Mutations in a minibinder against a four helix bundle protein from Bacteroidota

The starting design is a 63-residue minibinder that lays its second and third helices, and the loop joining them, against a four helix bundle protein from Bacteroidota.

Target sequence: MASLRDLKKDIKHMVEHFIQECYIHLAYSPPVNTENVMDIISDAIRLRAETLSSLNNPPRGKDRVEQKSYYKTLIGDFYDGIVELTERLNSLSY

Starting design: MDEIRKKYLEKVKSGELSAEEAKKQMRKEAKELAFENGFPPGILHKAFLAIRDLMREIKKLQQ

The binder's second helix meets target Lys72, Tyr79, Asp80 and Val83, while its loop hydrogen-bonds to the target's N-terminal residues and Asp10. Its third helix covers a hydrophobic surface around target Met14 and Ile82 and forms salt bridges with target Glu21. Every structure and binding outcome described here is computed, not measured.

The first mutant has aspartate in place of loop residue Gly38 and proline in place of Ile43, and its predicted interaction is far weaker than that of the starting design. Gly38 made a backbone hydrogen bond to target Met1, and Ile43 only grazed target Asp10. The mutant cannot be placed reliably. Either losing a flexible glycine or putting proline in the third helix could distort the turn.

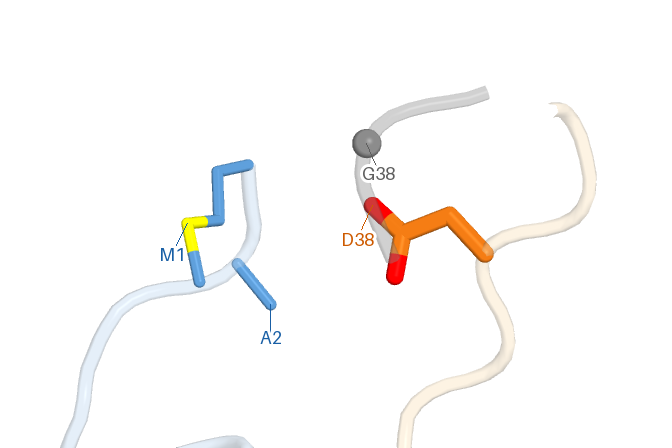
Aspartate in place of Gly38, overlaid on the earlier pose near target Met1 and Ala2, with the old side chain gray, the new one orange and target residues blue. Only one of the repeated predictions is pictured each time, with dashes for its possible hydrogen bonds; only those that persist from model to model count as bonds in the text.

Glutamate in place of Arg27, with lysine in place of Arg56, seems to hurt predicted binding severely. Arg27, in the second helix, lay against target Tyr79 and Val83, and Arg56, in the third, paired with target Glu21. No dependable complex emerges. Repulsion from target Asp80, Glu84 and Glu87 near position 27 is plausible, though the mutations are not separated.

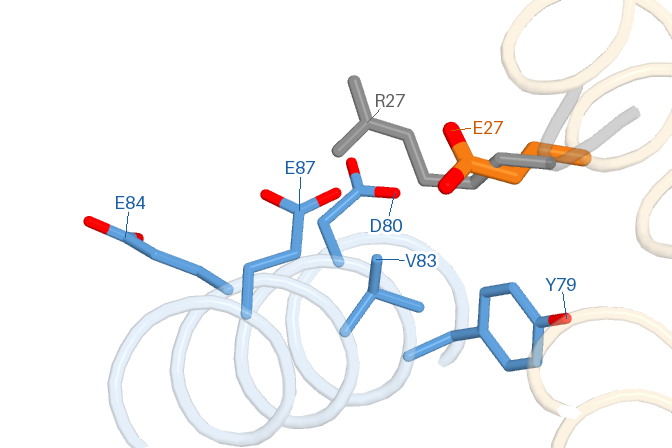
Glutamate in place of Arg27, with target Tyr79, Asp80, Val83, Glu84 and Glu87.

Relative to the starting design, glutamate in place of Phe35 and leucine in place of Met55 are predicted to leave complex formation about the same. Position 35, in the second helix, still rests on target Lys72. Leu55, in the third, keeps methionine's packing against target Thr86 and Glu87 and also reaches Asn90. Neither mutation is kept.

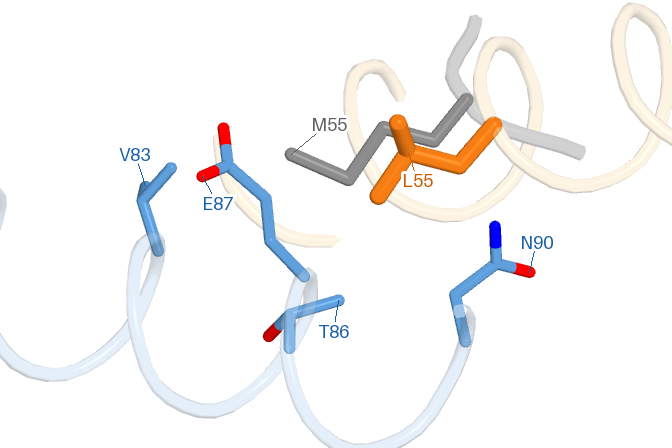
Leucine in place of Met55, with target Val83, Thr86, Glu87 and Asn90.

For tryptophan in place of Phe48, the computed verdict is strongly beneficial. The phenylalanine, in the third helix, touched target Met14 and Ile82. Tryptophan keeps both, adds target His17 and Phe18, and hydrogen-bonds to target Thr86. The larger ring probably fills this site better while supplying an NH donor that phenylalanine lacks. This mutant becomes the best design so far.

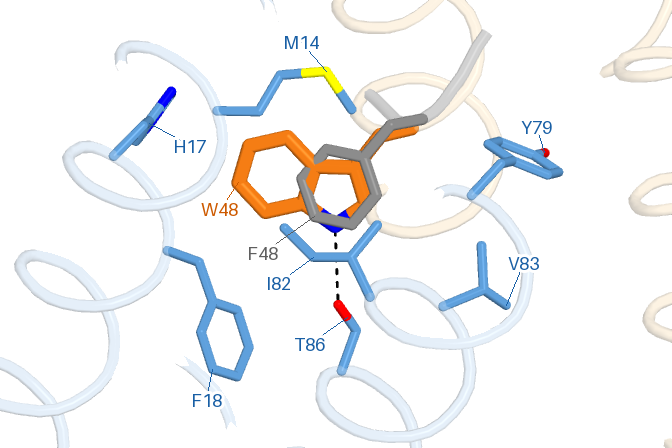
Tryptophan in place of Phe48, with target Met14, His17, Phe18, Ile82 and Thr86.

Threonine in place of Leu44 is expected to hurt badly. Leu44, early in the third helix, sat among target Met14, Ile75 and Tyr79, and without it the binder has no well-defined placement. A shorter, polar side chain that favors helices less presumably suits this hydrophobic patch poorly.

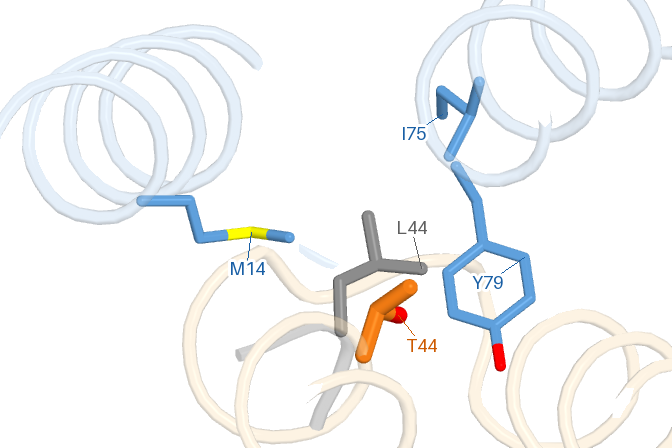
Threonine in place of Leu44, overlaid on the earlier pose, with target Met14, Ile75 and Tyr79.

In silico, isoleucine in place of Pro41 with lysine in place of Arg56 looks like a downgrade. Lys56 retains the salt bridge to target Glu21, but loop position 41 moves from target Ala2 and Asp6 to Leu7, Asp10 and Met14. Binder Gly38 and Gly42 lose their backbone hydrogen bonds to the target, suggesting that a shifted loop costs more than the new packing returns.

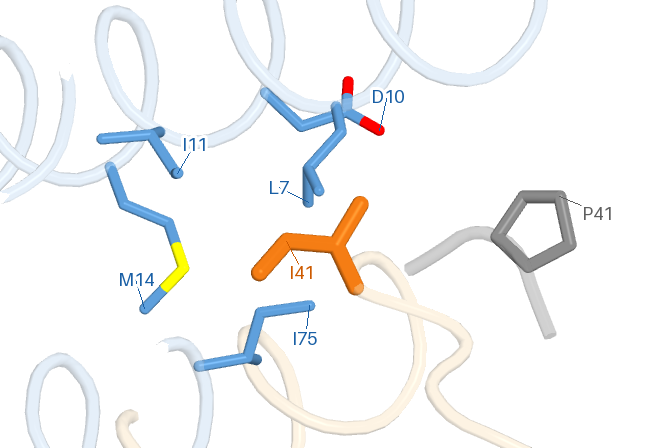
Isoleucine in place of Pro41, with the old binder overlaid on the new pose near target Leu7, Asp10 and Met14.

The mutant with threonine in place of Leu49 roughly keeps the predicted strength of the best design so far. Either side chain only brushes target His17 from the third helix, so there is apparently little to lose. Leucine stays.

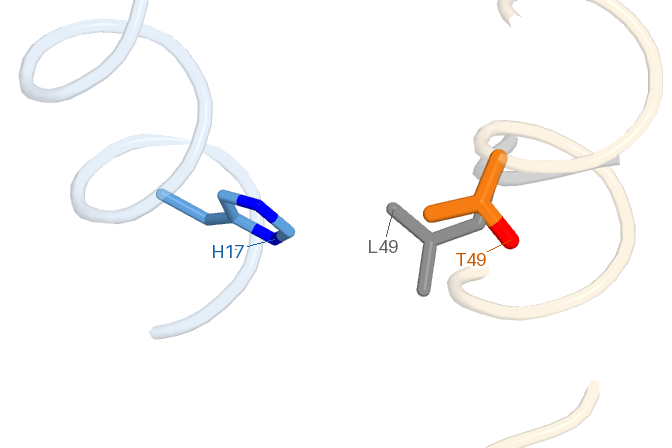
Threonine in place of Leu49, with target His17.

Asparagine in place of Lys31 seems to hurt modelled binding. From the second helix, lysine lay along target Tyr79 and formed a salt bridge with target Asp80. The shorter, neutral asparagine does neither and scarcely reaches target Gly76, which probably accounts for the loss.

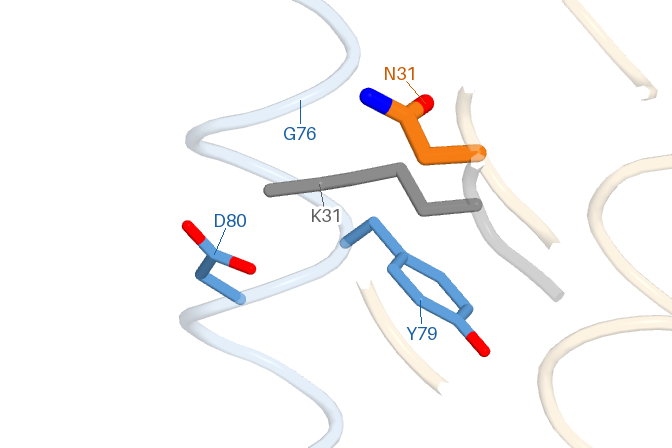
Asparagine in place of Lys31, with target Gly76, Tyr79 and Asp80.

Alanine in place of Gly38 and lysine in place of Leu44 are predicted to strongly disfavor complex formation. Gly38 bonded to the backbone of target Ala2, and Leu44 covered the patch around target Met14. The mutant's position is uncertain. A charge on that patch is a likely cause, given the result with threonine, although the loop mutation may contribute.

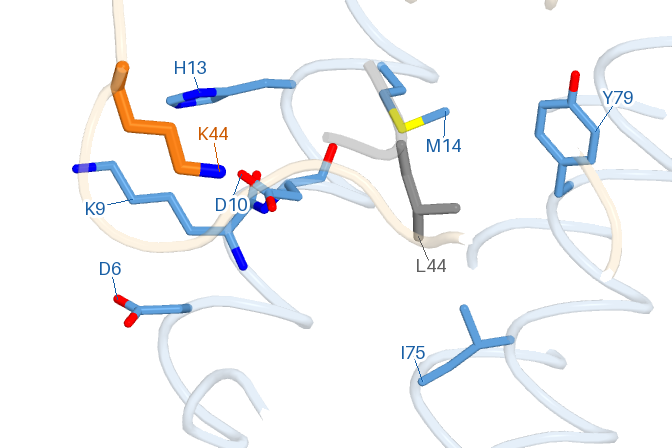
Lysine in place of Leu44, overlaid on the earlier pose, with target Asp10, Met14, Ile75 and Tyr79.

Lysine in place of Glu20 is computed to be inconsequential. It removes a negative charge on the second helix close to target Glu87, but the lysine finds no lasting partner. The original repulsion is probably weak, and glutamate stays.

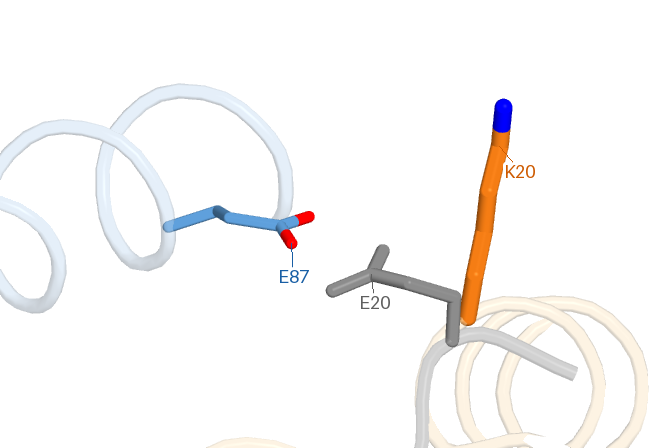
Lysine in place of Glu20, with target Glu87.

Leucine in place of Lys31, with tyrosine in place of His45, seems to do little to predicted binding. Leu31 gives up the salt bridge to target Asp80 but, unlike asparagine, still covers target Tyr79, hinting that this packing matters more than the charge. Tyr45, in the third helix, loses target His13 but keeps the contact with Met14 and the hydrogen bond to His17. The two effects could also offset each other, and neither mutation is retained.

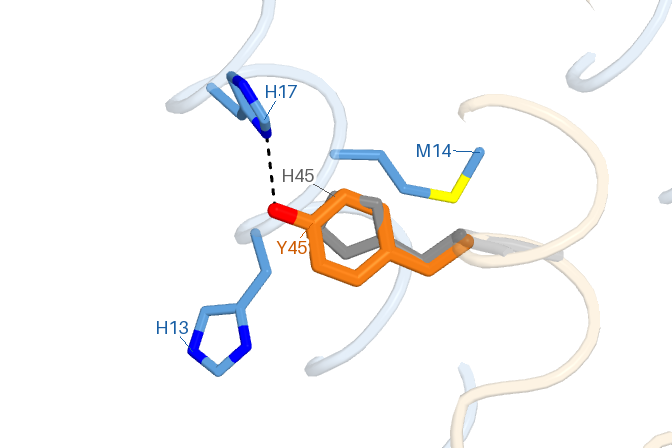
Tyrosine in place of His45, with target His13, Met14 and His17.

Tyrosine in place of Gly38 with histidine in place of Trp48 looks like a large downgrade in the models. Position 38 loses its backbone bond to target Ala2. His48 still hydrogen-bonds to target Thr86 but no longer reaches target His17. Both the loosened loop and the smaller, more polar ring may be responsible.

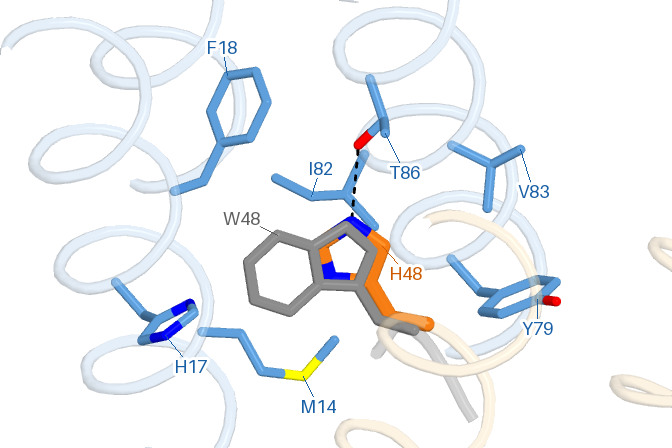
Histidine in place of Trp48, with target Met14, His17, Phe18, Ile82 and Thr86.

With tyrosine in place of Gly42 and valine in place of His45, the predicted interaction loses much of its strength. The Gly42 backbone bonded to target Asp10, and His45 engaged target His13, Met14 and His17. No trustworthy arrangement is found. Tyrosine may crowd the loop, and valine cannot replace histidine's side-chain hydrogen bond.

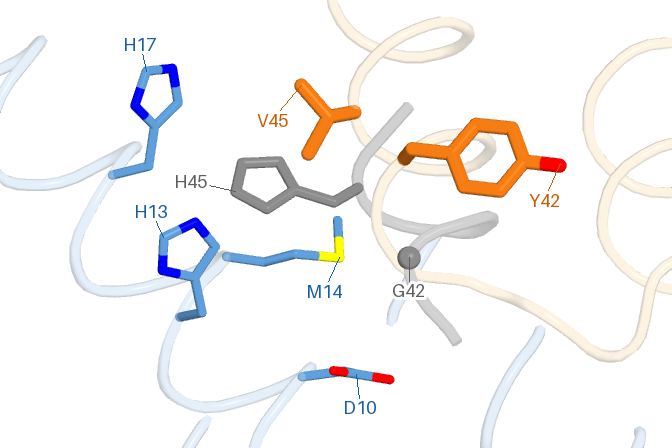
Valine in place of His45 and tyrosine in place of Gly42, with target Asp10, His13, Met14 and His17.

Glutamate in place of Phe35, with leucine in place of Ile43, seems to help predicted binding greatly. Phe35 lay against target Lys72 and Gly76, whereas Glu35 both packs against that lysine and forms a salt bridge with it. Neither residue at position 43 holds a steady target contact. Charge pairing is an attractive explanation, but Glu35 brought neither bridge nor gain in the earlier mutant with Leu55, so Leu43 may matter too, perhaps by steadying its helix. Both mutations are carried forward.

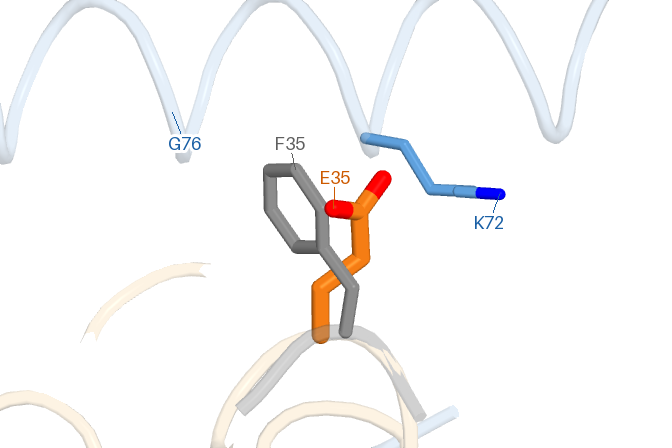
Glutamate in place of Phe35, with target Lys72 and Gly76.

Relative to this new best design, alanines in place of Met26 and Arg27 are predicted to favor complex formation. Position 26 has no stable target contact before or after. Ala27 keeps the backbone hydrogen bond to target Tyr79 but gives up packing with target Val83 and a salt bridge to target Glu84. The contacts do not explain the gain. Both alanines are kept in the second helix.

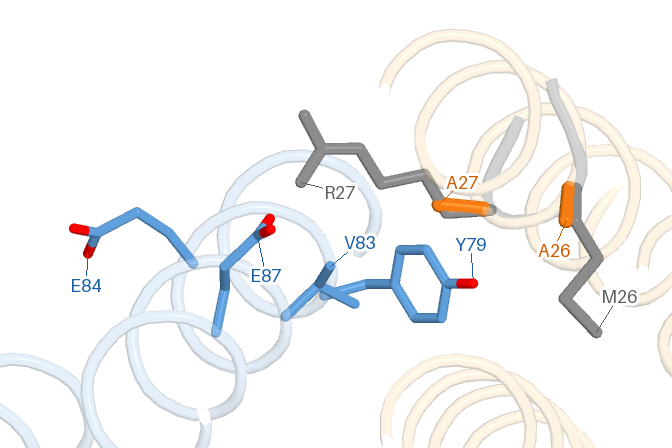
Alanines in place of Arg27 and Met26, with target Tyr79, Val83, Glu84 and Glu87.

For phenylalanine in place of Met55, the computed verdict is neutral. The ring trades target Thr86 for Val83, while contact with target Glu87 and the backbone bond to target Asn90 persist. The exchange appears even, and methionine stays.

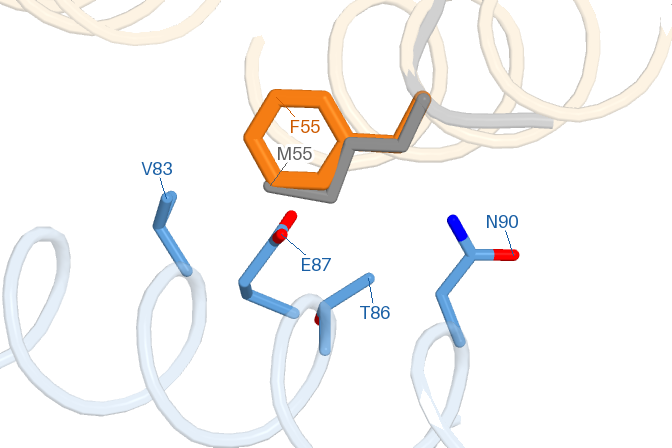
Phenylalanine in place of Met55, with target Val83, Thr86, Glu87 and Asn90.

Tyrosine in place of Gly42, with asparagine in place of Lys59, is expected to hurt. Position 42 loses its hydrogen bond to target Asp10, and binder Gly38 and Phe39 lose contacts near the target's N-terminus. Late in the third helix, Lys59 bonded to the backbones of target Asn90 and Leu92, while asparagine reaches only Asn90. Either set of losses could be the cause.

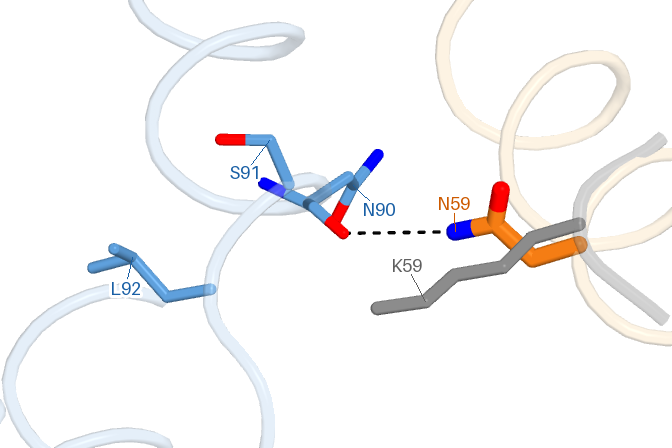
Asparagine in place of Lys59, with target Asn90, Ser91 and Leu92.

In silico, lysine in place of Leu44 with leucine in place of Trp48 looks like a severe downgrade. Leu44 covered target Met14 and Tyr79, Trp48 filled the neighboring site, and the mutant has no convincing bound arrangement. Adding a charge and removing the large ring probably undermines the hydrophobic center of the interface. Neither mutation is kept.

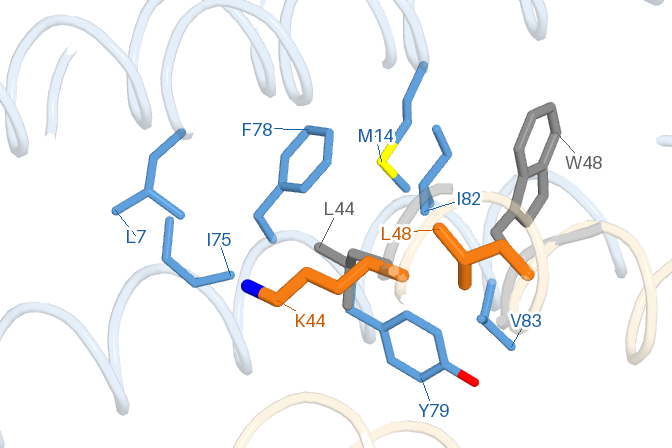
Leucine in place of Trp48 and lysine in place of Leu44, overlaid on the earlier pose, with target Met14, Ile75, Tyr79 and Ile82.

The best design overall differs from the start by Ala26, Ala27, Glu35, Leu43 and Trp48. It is predicted to bind far better, with a confidently modelled interface.

Final design: MDEIRKKYLEKVKSGELSAEEAKKQAAKEAKELAEENGFPPGLLHKAWLAIRDLMREIKKLQQ

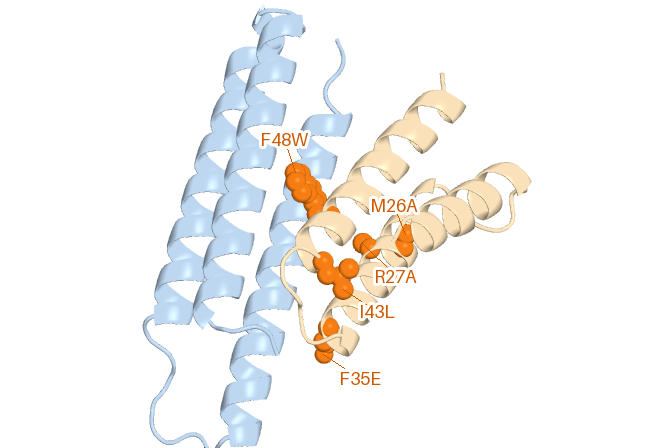
The final complex, with the target pale blue, the binder pale orange and side chains that differ from the start as orange spheres.

The predictions favor a binder anchored by hydrophobic residues on its third helix: leucine at 44 against target Met14 and Tyr79, and tryptophan at 48 against target Met14, His17, Phe18 and Ile82, with a hydrogen bond to Thr86. Binder position 31 appears to need a side chain able to cover target Tyr79, and position 45 accommodates a ring that hydrogen-bonds to target His17. Around this center, the favored design pairs Lys31 with target Asp80, Glu35 with target Lys72, and Arg52 and Arg56 with target Glu21. Glu35 with Leu43, and Ala26 with Ala27, are supported only as pairs, while binder positions 20, 49 and 55 tolerate the replacements tried. The predictions argue against polar or charged residues at 44, smaller side chains at 48 and a short polar one at 31. Less certainly, because the evidence comes from double mutants, they argue against an acid at 27, proline at 43, and replacing Gly38, Pro41 or Gly42 in the binder's loop.